The target is a bacterial ABM domain-containing protein: MYVVCVTVRVISEKVEPFLQATLENARQSRQEPGNVRFDVLQAEAEPSQFFLYEVYRVKEDFARHQQTPHYLHWRETVAPWMATPRQGVRHLSCFPDAAGWT

The starting binder is an antibody Fv: VH: QVQLVQSGAEVKKPGASVKVSCKGSGYTFSGTIIHWVRQAPGQRLEWIGEIYTKKRKPRYNQKFKGRVTLTVDISASTAYMELSSLRSEDTAVYYCARTYTYIDDKMIWGQGTLVTVSS VL: DVVMTQSPLSLPVTPGEPASISCRSSQSLDKYNGVDFLNWYLQKPGQSPQLLIYGVDVRASGVPDRFSGSGSGTDFTLKISRVEAEDVGVYYCMQYVQVPATFGQGTKVEIK

This is the structural model for those sequences.
Amino acid sequence: MYVVCVTVRVISEKVEPFLQATLENARQSRQEPGNVRFDVLQAEAEPSQFFLYEVYRVKEDFARHQQTPHYLHWRETVAPWMATPRQGVRHLSCFPDAAGWT
Amino acid sequence: QVQLVQSGAEVKKPGASVKVSCKGSGYTFSGTIIHWVRQAPGQRLEWIGEIYTKKRKPRYNQKFKGRVTLTVDISASTAYMELSSLRSEDTAVYYCARTYTYIDDKMIWGQGTLVTVSS
Amino acid sequence: DVVMTQSPLSLPVTPGEPASISCRSSQSLDKYNGVDFLNWYLQKPGQSPQLLIYGVDVRASGVPDRFSGSGSGTDFTLKISRVEAEDVGVYYCMQYVQVPATFGQGTKVEIK
């Protein structure tokens, strides 16, 4: 699997709008044939911090995701709300095996 | 139309300063990264620095040793690069470029600004 | 600073033939974060640079599939499977694993 872990810091007054925009992006991303997971996590102790756990079958599926209308809309909508630039880190899955991803 | 429009060509004497502007239009300027890159005649591209339009401290190429200052005016959707203590080797085309993150398929470049330093 | 070294510096090609450009870094680019900051740019005559490939092997929007990137560690390659007349210009590799970002010398591709 191809995994992208995105760390996000949002300006405090935009936490709720960011969450709403990101949930919409997540719902639509889950309809992409190559998306396996799209988890949106909020830090318990720091509500302005989020973690996006995105799983794709192959690297090319992530590239296709970045060309979708819902990703491009999300990117432009949330950009002014970022306290720092978003940081996505690309990973290859080591565990579980392919059958363990659903 | 999404674009970066830079200020016009400049001719300066050694020891002077130059301030190049870079205006973004057709997109939301705040929350983007503006990079500055130059190219002297016949030379490779050279990164000068970058500034996040939401904050803060720019990051600079130490080669410029405090001669460069990057600023933004968010209300004007404009980034500025000021280079001081100009030398003849600072003669170059200066580009701005915008990204959302450090890896970004939507990088946009300005048209470039020729700065000529001659006595 | 990370030094980027391109080869060849000049590449005359016949239209329809393949082209290959090498880029070598003075340090491994595989370190840290799993994020690849190795990009390729094309500067056509009289134009601003344009992003061609990012993250070693990902084509930017609108870039034809005749362009491909590969490599790891210190050795990276840009390939053009069939060169077209519009592909002329200077190709640069760039790293941003470390500040400052640094570019290769450029490879001038021109039609024979």
């Amino acid at each position: 699997m191809y995994v992208v872990c995105v760390t996000v810091r949002v300006i405090s007054e935009k936490v709720e709008p960011f969450l709403q925009a990101t949930l919409e992006n997540a719902r639509q991303s889950r309809q992409e044939p190559g998306n396996v997971r799209f988890d949106v996590l909020q830090a318990e102790a720091e509500p302005s911090q989020f973690f996006l756990y995105e799983v794709y079958r192959v690297k090319e599926d992530f590239a296709r995701h970045q060309q979708t209308p819902h990703y491009l809309h999300w990117r432009e909508t949330v950009a002014p709300w970022m306290a720092t630039p978003r940081q996505g880190v690309r990973h290859l899955s080591c565990f579980p095996d392919a059958a363990g991803w659903t | 139309q999404v674009q970066l429009v830079q200020s016009g060509a400049e001719v300066k004497k050694p020891g002077a300063s130059v301030k190049v502007s870079c205006k973004g239009s057709g997109y939301t300027f705040s929350g983007t990264i503006i990079h500055w890159v130059r190219q002297a005649p016949g030379q490779r591209l050279e990164w000068i620095g970058e500034i996040y339009t939401k904050k803060r401290k720019p990051r600079y190429n130490q080669k410029f040793k405090g001669r460069v200052t990057l600023t933004v005016d968010i209300s004007a959707s404009t980034a500025y690069m000021e280079l001081s203590s100009l030398r003849s080797e600072d003669t170059a085309v200066y580009y701005c470029a915008r990204t959302y993150t450090y890896i970004d398929d939507k990088m946009i470049w300005g048209q470039g600004t020729l700065v000529t330093v001659s006595s | 600073d990370v030094v980027m070294t391109q080869s060849p510096l000049s590449l005359p090609v016949t239209p329809g033939e393949p082209a290959s450009i090498s880029c070598r870094s003075s340090q491994s680019l595989d370190k840290y974060n799993g994020v690849d900051f190795l990009n390729w740019y094309l500067q056509k005559p009289g134009q601003s640079p344009q992003l061609l490939i990012y993250g070693v092997d990902v084509r930017a929007s609108g870039v034809p599939d005749r362009f491909s990137g590969s490599g790891s560690g210190t050795d990276f390659t840009l390939k053009i499977s069939r060169v077209e007349a519009e592909d002329v210009g200077v190709y640069y590799c760039m790293q941003y694993v470390q500040v400052p970002a640094t570019f290769g010398q450029g490879t001038k591709v021109e039609i024979k």

The site spans a helical face of the target, including Q66, R75, E76, A79 and P80, a loop from M82 to R86, and a strand from Q87 to R90. Numbering is sequential along each chain rather than by an antibody scheme. Binder residues carry VH or VL, and unprefixed residues are the target's. Nothing here is measured: every structure and outcome is a computed prediction.

If VL G55Q goes into the binder, is the complex more or less stable?

Result: About equally stable, by prediction. In CDR-L2, glycine only grazes R90, and the longer glutamine merely brushes Y2 and R90. The added side chain finds little to hold, and the starting design remains the running best.

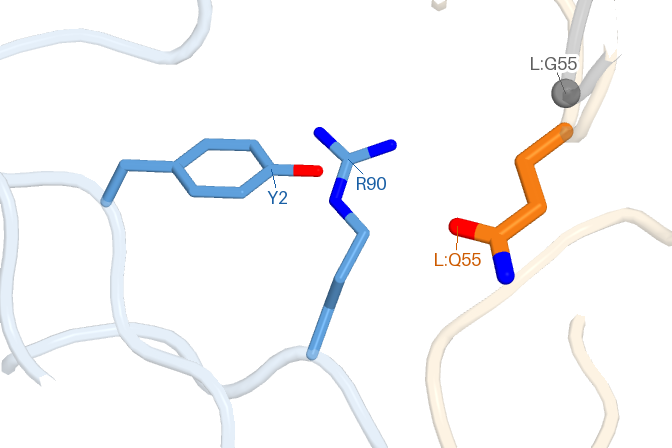
VL G55Q beside Y2 and R90, with the old side chain gray, the new one orange and target residues blue. Dashes in these pictures mark polar contacts in a single prediction; the discussion ignores those that don't recur across predictions.

How does binding shift if the binder takes on VH Y100N?

Result: It is predicted to weaken. This CDR-H3 tyrosine lies against R75 and A79. Asparagine offers much less surface, so lost packing is a plausible cause, but the mutant cannot be placed reliably enough to tell.

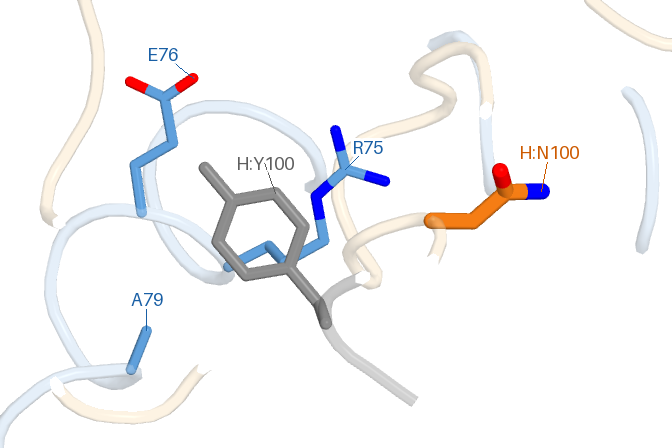
VH Y100N laid onto the earlier design's pose, with R75, E76 and A79.

Does the VH T101D mutant outperform the running best?

Result: Yes, by a wide predicted margin. Threonine in CDR-H3 simply rests against R86, whereas aspartate forms a salt bridge with it and packs against both P85 and R86. Next door, VH Y102 gains a backbone-to-backbone hydrogen bond with R86 and contact with Q87, while VH S30 meets P80. Pairing the charges seems to settle the loop, outweighing the lost contacts of VH K106 with R75 and VL Y54 with Q66. The replacement is carried forward.

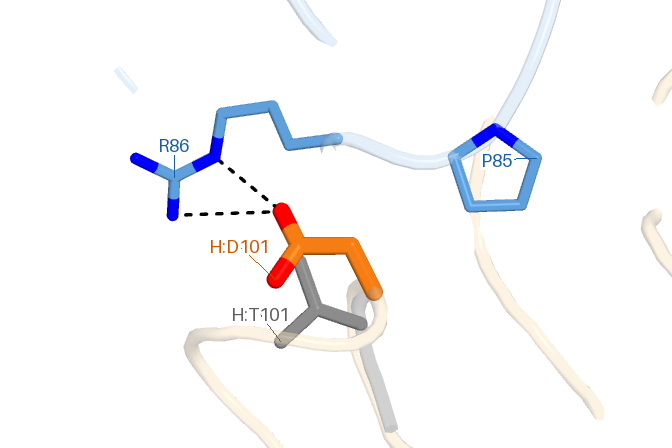
VH T101D with target residues P85 and R86.

Is it true that VH S30T leaves binding unaffected?

Result: Yes, essentially unaffected in the model. Serine and threonine both sit against P80 from CDR-H1, and the extra methyl group appears to add nothing. Serine stays.

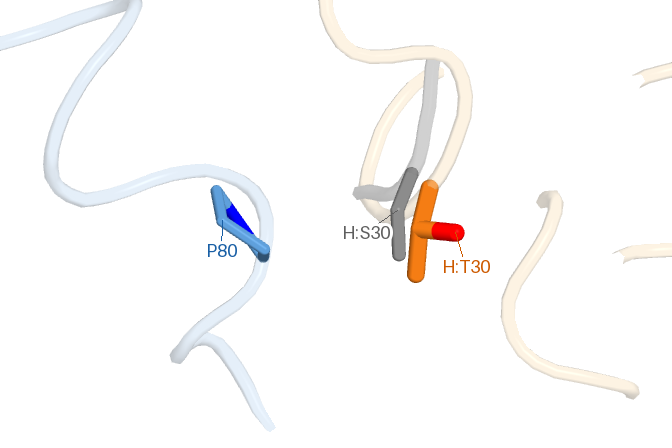
VH S30T beside target P80.

Now VH G31M goes in. What happens to binding?

Result: Predicted binding decreases sharply. This CDR-H1 glycine lies at the edge of contact with A79 and P80. The mutant's placement is uncertain, so we can only infer that the position needs glycine's small size or its backbone freedom.

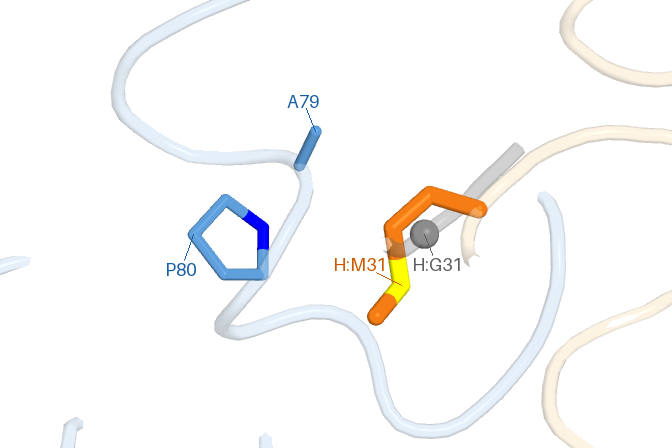
VH G31M with target residues A79 and P80.

Suppose VH K55N is introduced. What becomes of binding?

Result: It is expected to improve. The CDR-H2 lysine has no lasting contact with the target, while asparagine lightly touches A83 and T84. Its neighbour VH K54 gains packing against I11 and P80, so the benefit may be indirect, with a shorter, neutral side chain letting the loop sit better. This mutant becomes the running best.

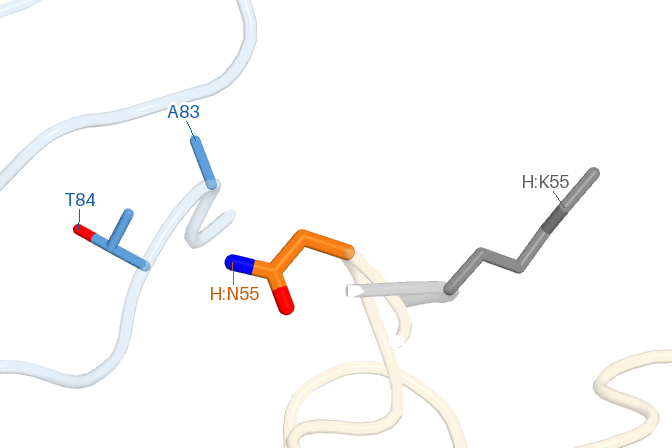
VH K55N with target residues A83 and T84.

With VH Y100R in the binder, is the complex more or less stable?

Result: Much less stable, as modelled. In the running best, tyrosine packs against R75 and A79 and hydrogen bonds to E76. Arginine keeps contact with R75 and adds a backbone hydrogen bond to it, but gives up A79 and E76 and brings two positive charges together. That combination probably explains the drop, which a new salt bridge from VH D101 to R75 does not prevent.

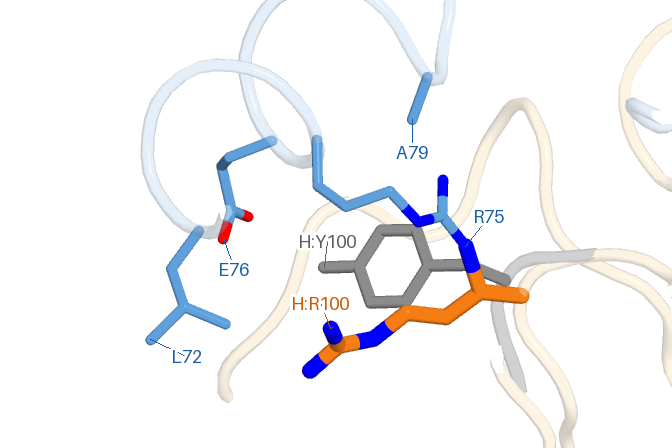
VH Y100R among target residues L72, R75, E76 and A79.

How does binding shift with VL Y54S?

Result: It is not expected to shift. This framework tyrosine hydrogen bonds to Q67 in the running best, and serine makes no consistent contact. VL D36 also loses a salt bridge with K59, while VH K106 gains a hydrogen bond to Q66, perhaps in compensation. Tyrosine stays.

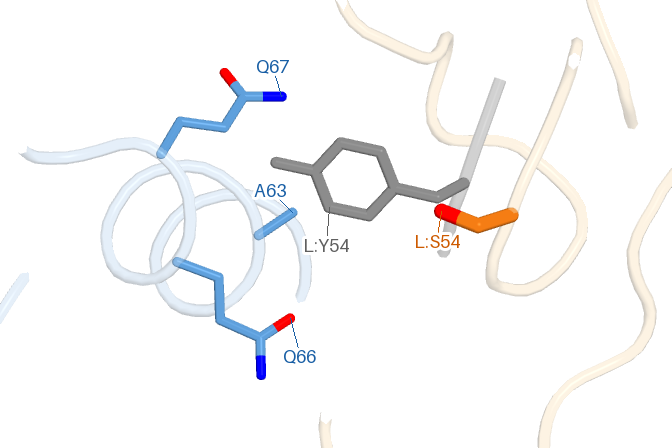
VL Y54S with target residues A63, Q66 and Q67.

Does the VH D105P mutant outperform the running best at binding?

Result: Yes, it is predicted to outperform. The CDR-H3 aspartate has no stable target contact, and proline only skims Q66. Around it, however, VH I103 gains a backbone hydrogen bond to Q66, VH D104 packs against that glutamine, and VH K106 bonds to its backbone. Proline restricts the chain and may hold the loop in a shape that suits the helix. Although VL D36 loses salt bridges with K59 and R90, the replacement is carried forward.

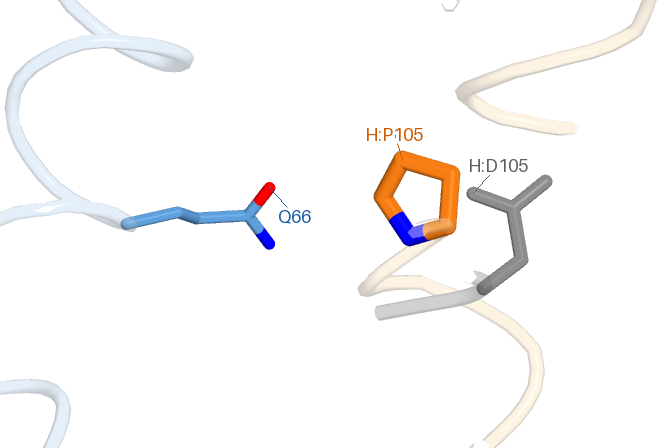
VH D105P beside target Q66.

Is it true that VH S30M makes no difference to binding?

Result: Yes, computed binding is essentially unchanged. Serine now only brushes A79 and P80. Methionine packs against P80, while VL V35 loses its contact with R90. With no net gain from the longer side chain, serine stays.

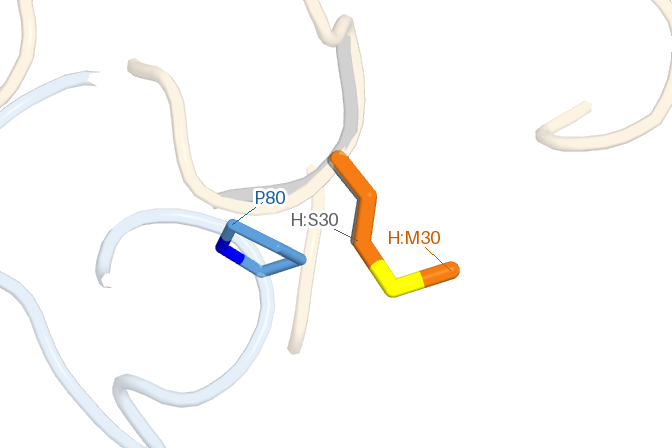
VH S30M beside target P80.

Take VH Y52D. What happens to binding?

Result: Binding decreases in the prediction. This CDR-H2 tyrosine lies against T84 and P85 and hydrogen bonds to the backbone of M82. Aspartate keeps only P85, suggesting that a small charged group cannot cover the loop as a ring does. VH K54 also loses its packing against P80, as does VL V35 against V4 and R90.

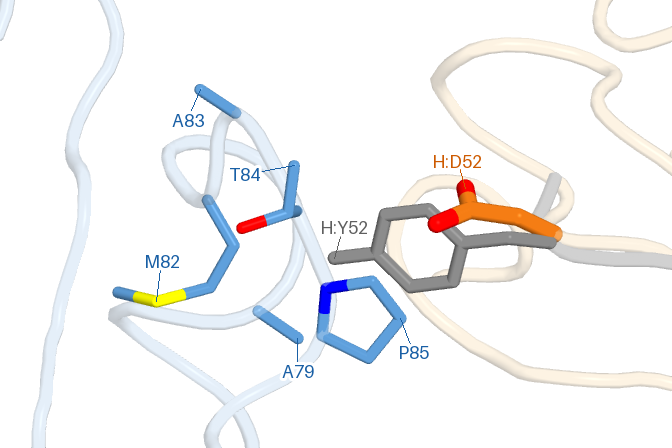
VH Y52D with target residues A79, M82, A83, T84 and P85.

Suppose VH D101S is introduced. How does binding respond?

Result: It is predicted to weaken greatly. Aspartate's salt bridge with R86 and its packing against P85 and R86 vanish, and serine finds no lasting partner. The binder shifts on the target, losing contacts from VH T28 to E76, VH K54 to P80 and VH I103 to V6. Since neutral threonine also does far worse than aspartate, the negative charge appears to anchor the interface.

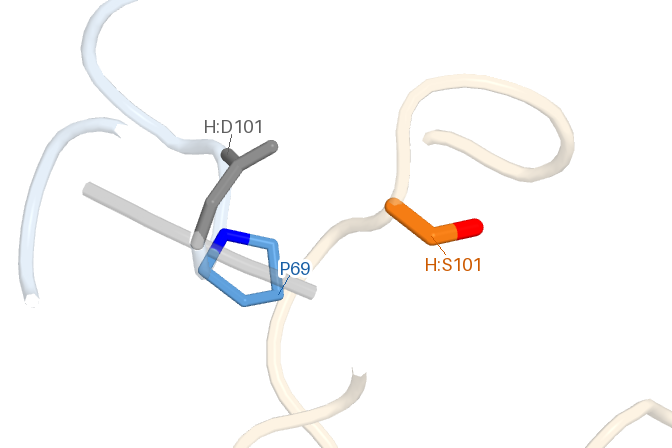
VH D101S with the old binder laid onto the new pose and target P69 drawn.

If VH G31I goes into the binder, is the complex more or less stable?

Result: Far less stable, by prediction. Isoleucine packs against A79 and P80, which glycine hardly reaches, but nearby VH T28 loses its hydrogen bonds to E76 and its contact with P80. As with methionine, a bulky residue here may disturb how CDR-H1 meets the helix.

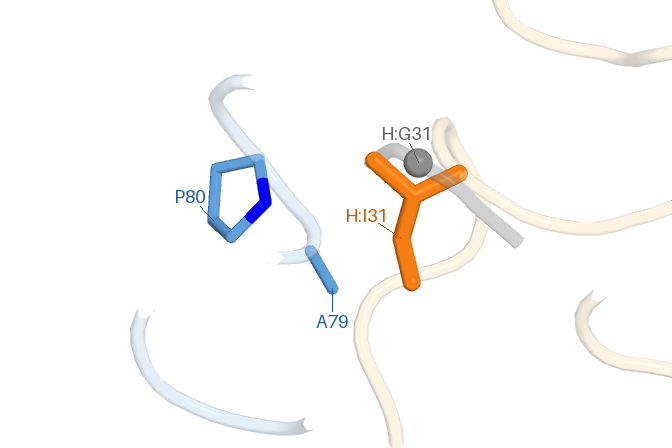
VH G31I with target residues A79 and P80.

How does binding shift if the binder takes on VH Y52W?

Result: It is expected to weaken. Tryptophan packs against M82, T84 and P85 but lacks tyrosine's hydrogen bond to the M82 backbone. Packing is also lost between VH K54 and P80, and from VL V35 to V4 and R90. The larger ring may fit only at a cost elsewhere.

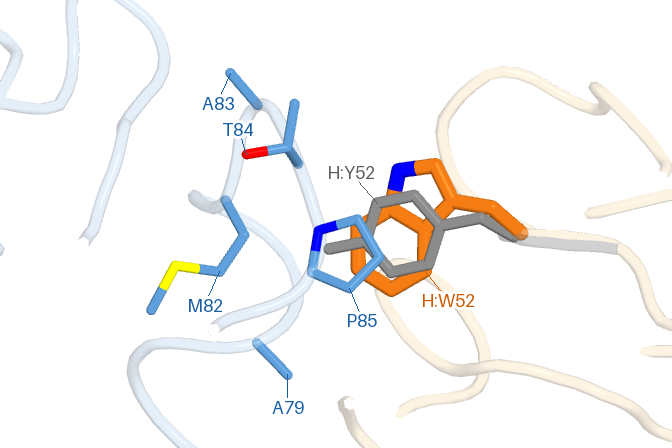
VH Y52W with target residues A79, M82, A83, T84 and P85.

Does the VH Y100S mutant outperform the running best?

Result: No, it underperforms in the model. Serine makes a backbone hydrogen bond to R75 but forfeits tyrosine's packing and its bond to E76. R75 trades a salt bridge with VH D104 for one with VH D101, and VH I103 loses its bond to Q66. Taken with asparagine and arginine, this suggests the helix prefers a broad, uncharged ring.

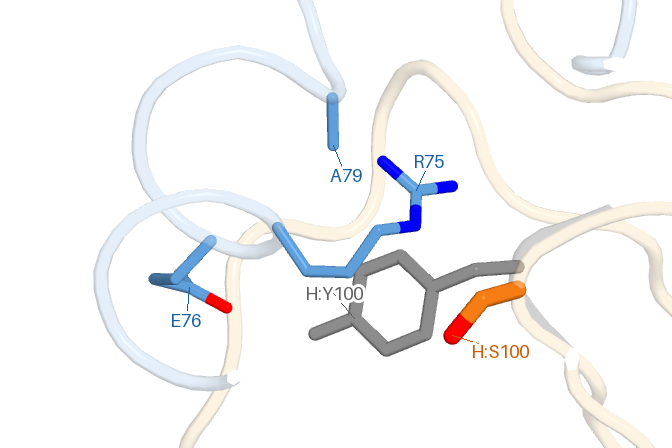
VH Y100S with target residues R75, E76 and A79.

Is it true that VL G34N leaves binding unaffected?

Result: Yes, predicted binding hardly moves. Glycine and asparagine alike only graze G88 and R90 from CDR-L1, so there seems to be room for this side chain but little for it to do. Glycine stays.

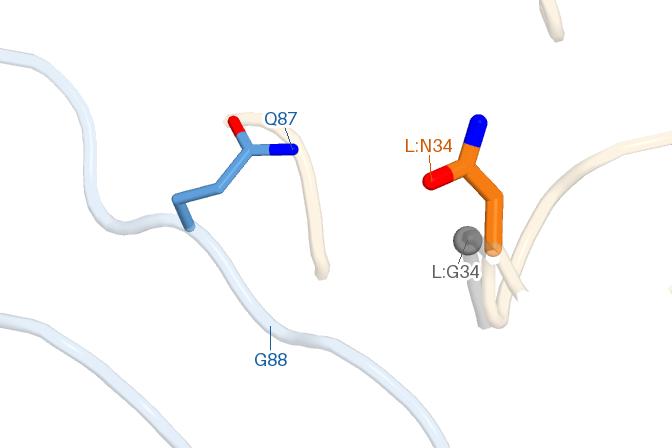
VL G34N with target residues Q87 and G88.

Consider VH Y52F. What happens to binding?

Result: Modelled binding stays put. Phenylalanine cannot hydrogen bond to the M82 backbone, yet it packs against M82, T84 and P85. VH K54 again loses its packing against P80, but VL V35 keeps the contacts it loses with aspartate or tryptophan. Ring size therefore seems to matter more than the hydroxyl. Tyrosine stays.

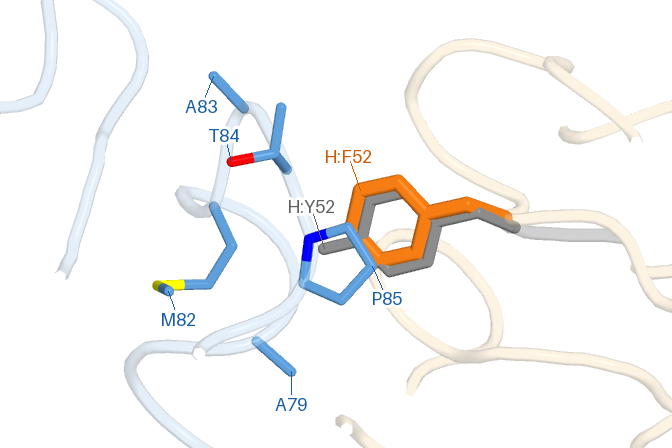
VH Y52F with target residues A79, M82, A83, T84 and P85.

The best design overall carries VH K55N, VH T101D and VH D105P: VH: QVQLVQSGAEVKKPGASVKVSCKGSGYTFSGTIIHWVRQAPGQRLEWIGEIYTKNRKPRYNQKFKGRVTLTVDISASTAYMELSSLRSEDTAVYYCARTYDYIDPKMIWGQGTLVTVSS VL: DVVMTQSPLSLPVTPGEPASISCRSSQSLDKYNGVDFLNWYLQKPGQSPQLLIYGVDVRASGVPDRFSGSGSGTDFTLKISRVEAEDVGVYYCMQYVQVPATFGQGTKVEIK

Its interface is modelled with confidence, and it is predicted to bind far better than the start.

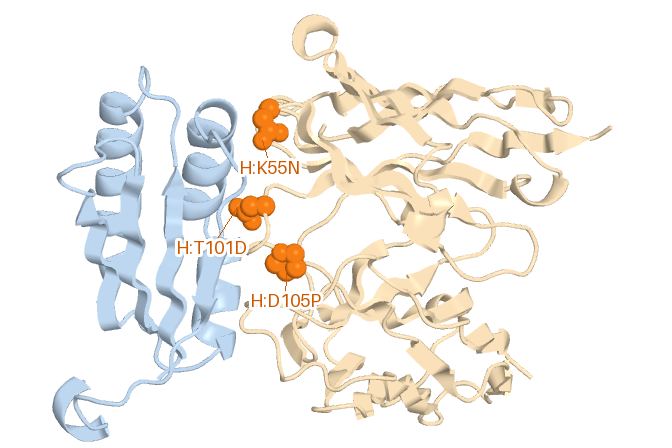
The whole final complex, with the target pale blue, the binder pale orange and side chains that differ from the start as orange spheres.

So what does this target want from a binder? The predictions favor aspartate at VH 101 to pair with R86, tyrosine at VH 100 against R75, E76 and A79, and tyrosine or phenylalanine at VH 52 over T84 and P85. They also favor residues that scarcely touch the target but appear to position their neighbours: glycine at VH 31, asparagine at VH 55 and proline at VH 105. VH 30, VL 34, VL 54 and VL 55 tolerate the replacements tried without benefiting from them.

The same predictions argue against bulk at VH 31, removing the charge at VH 101, a small polar or positive side chain at VH 100, and either aspartate or an oversized ring at VH 52.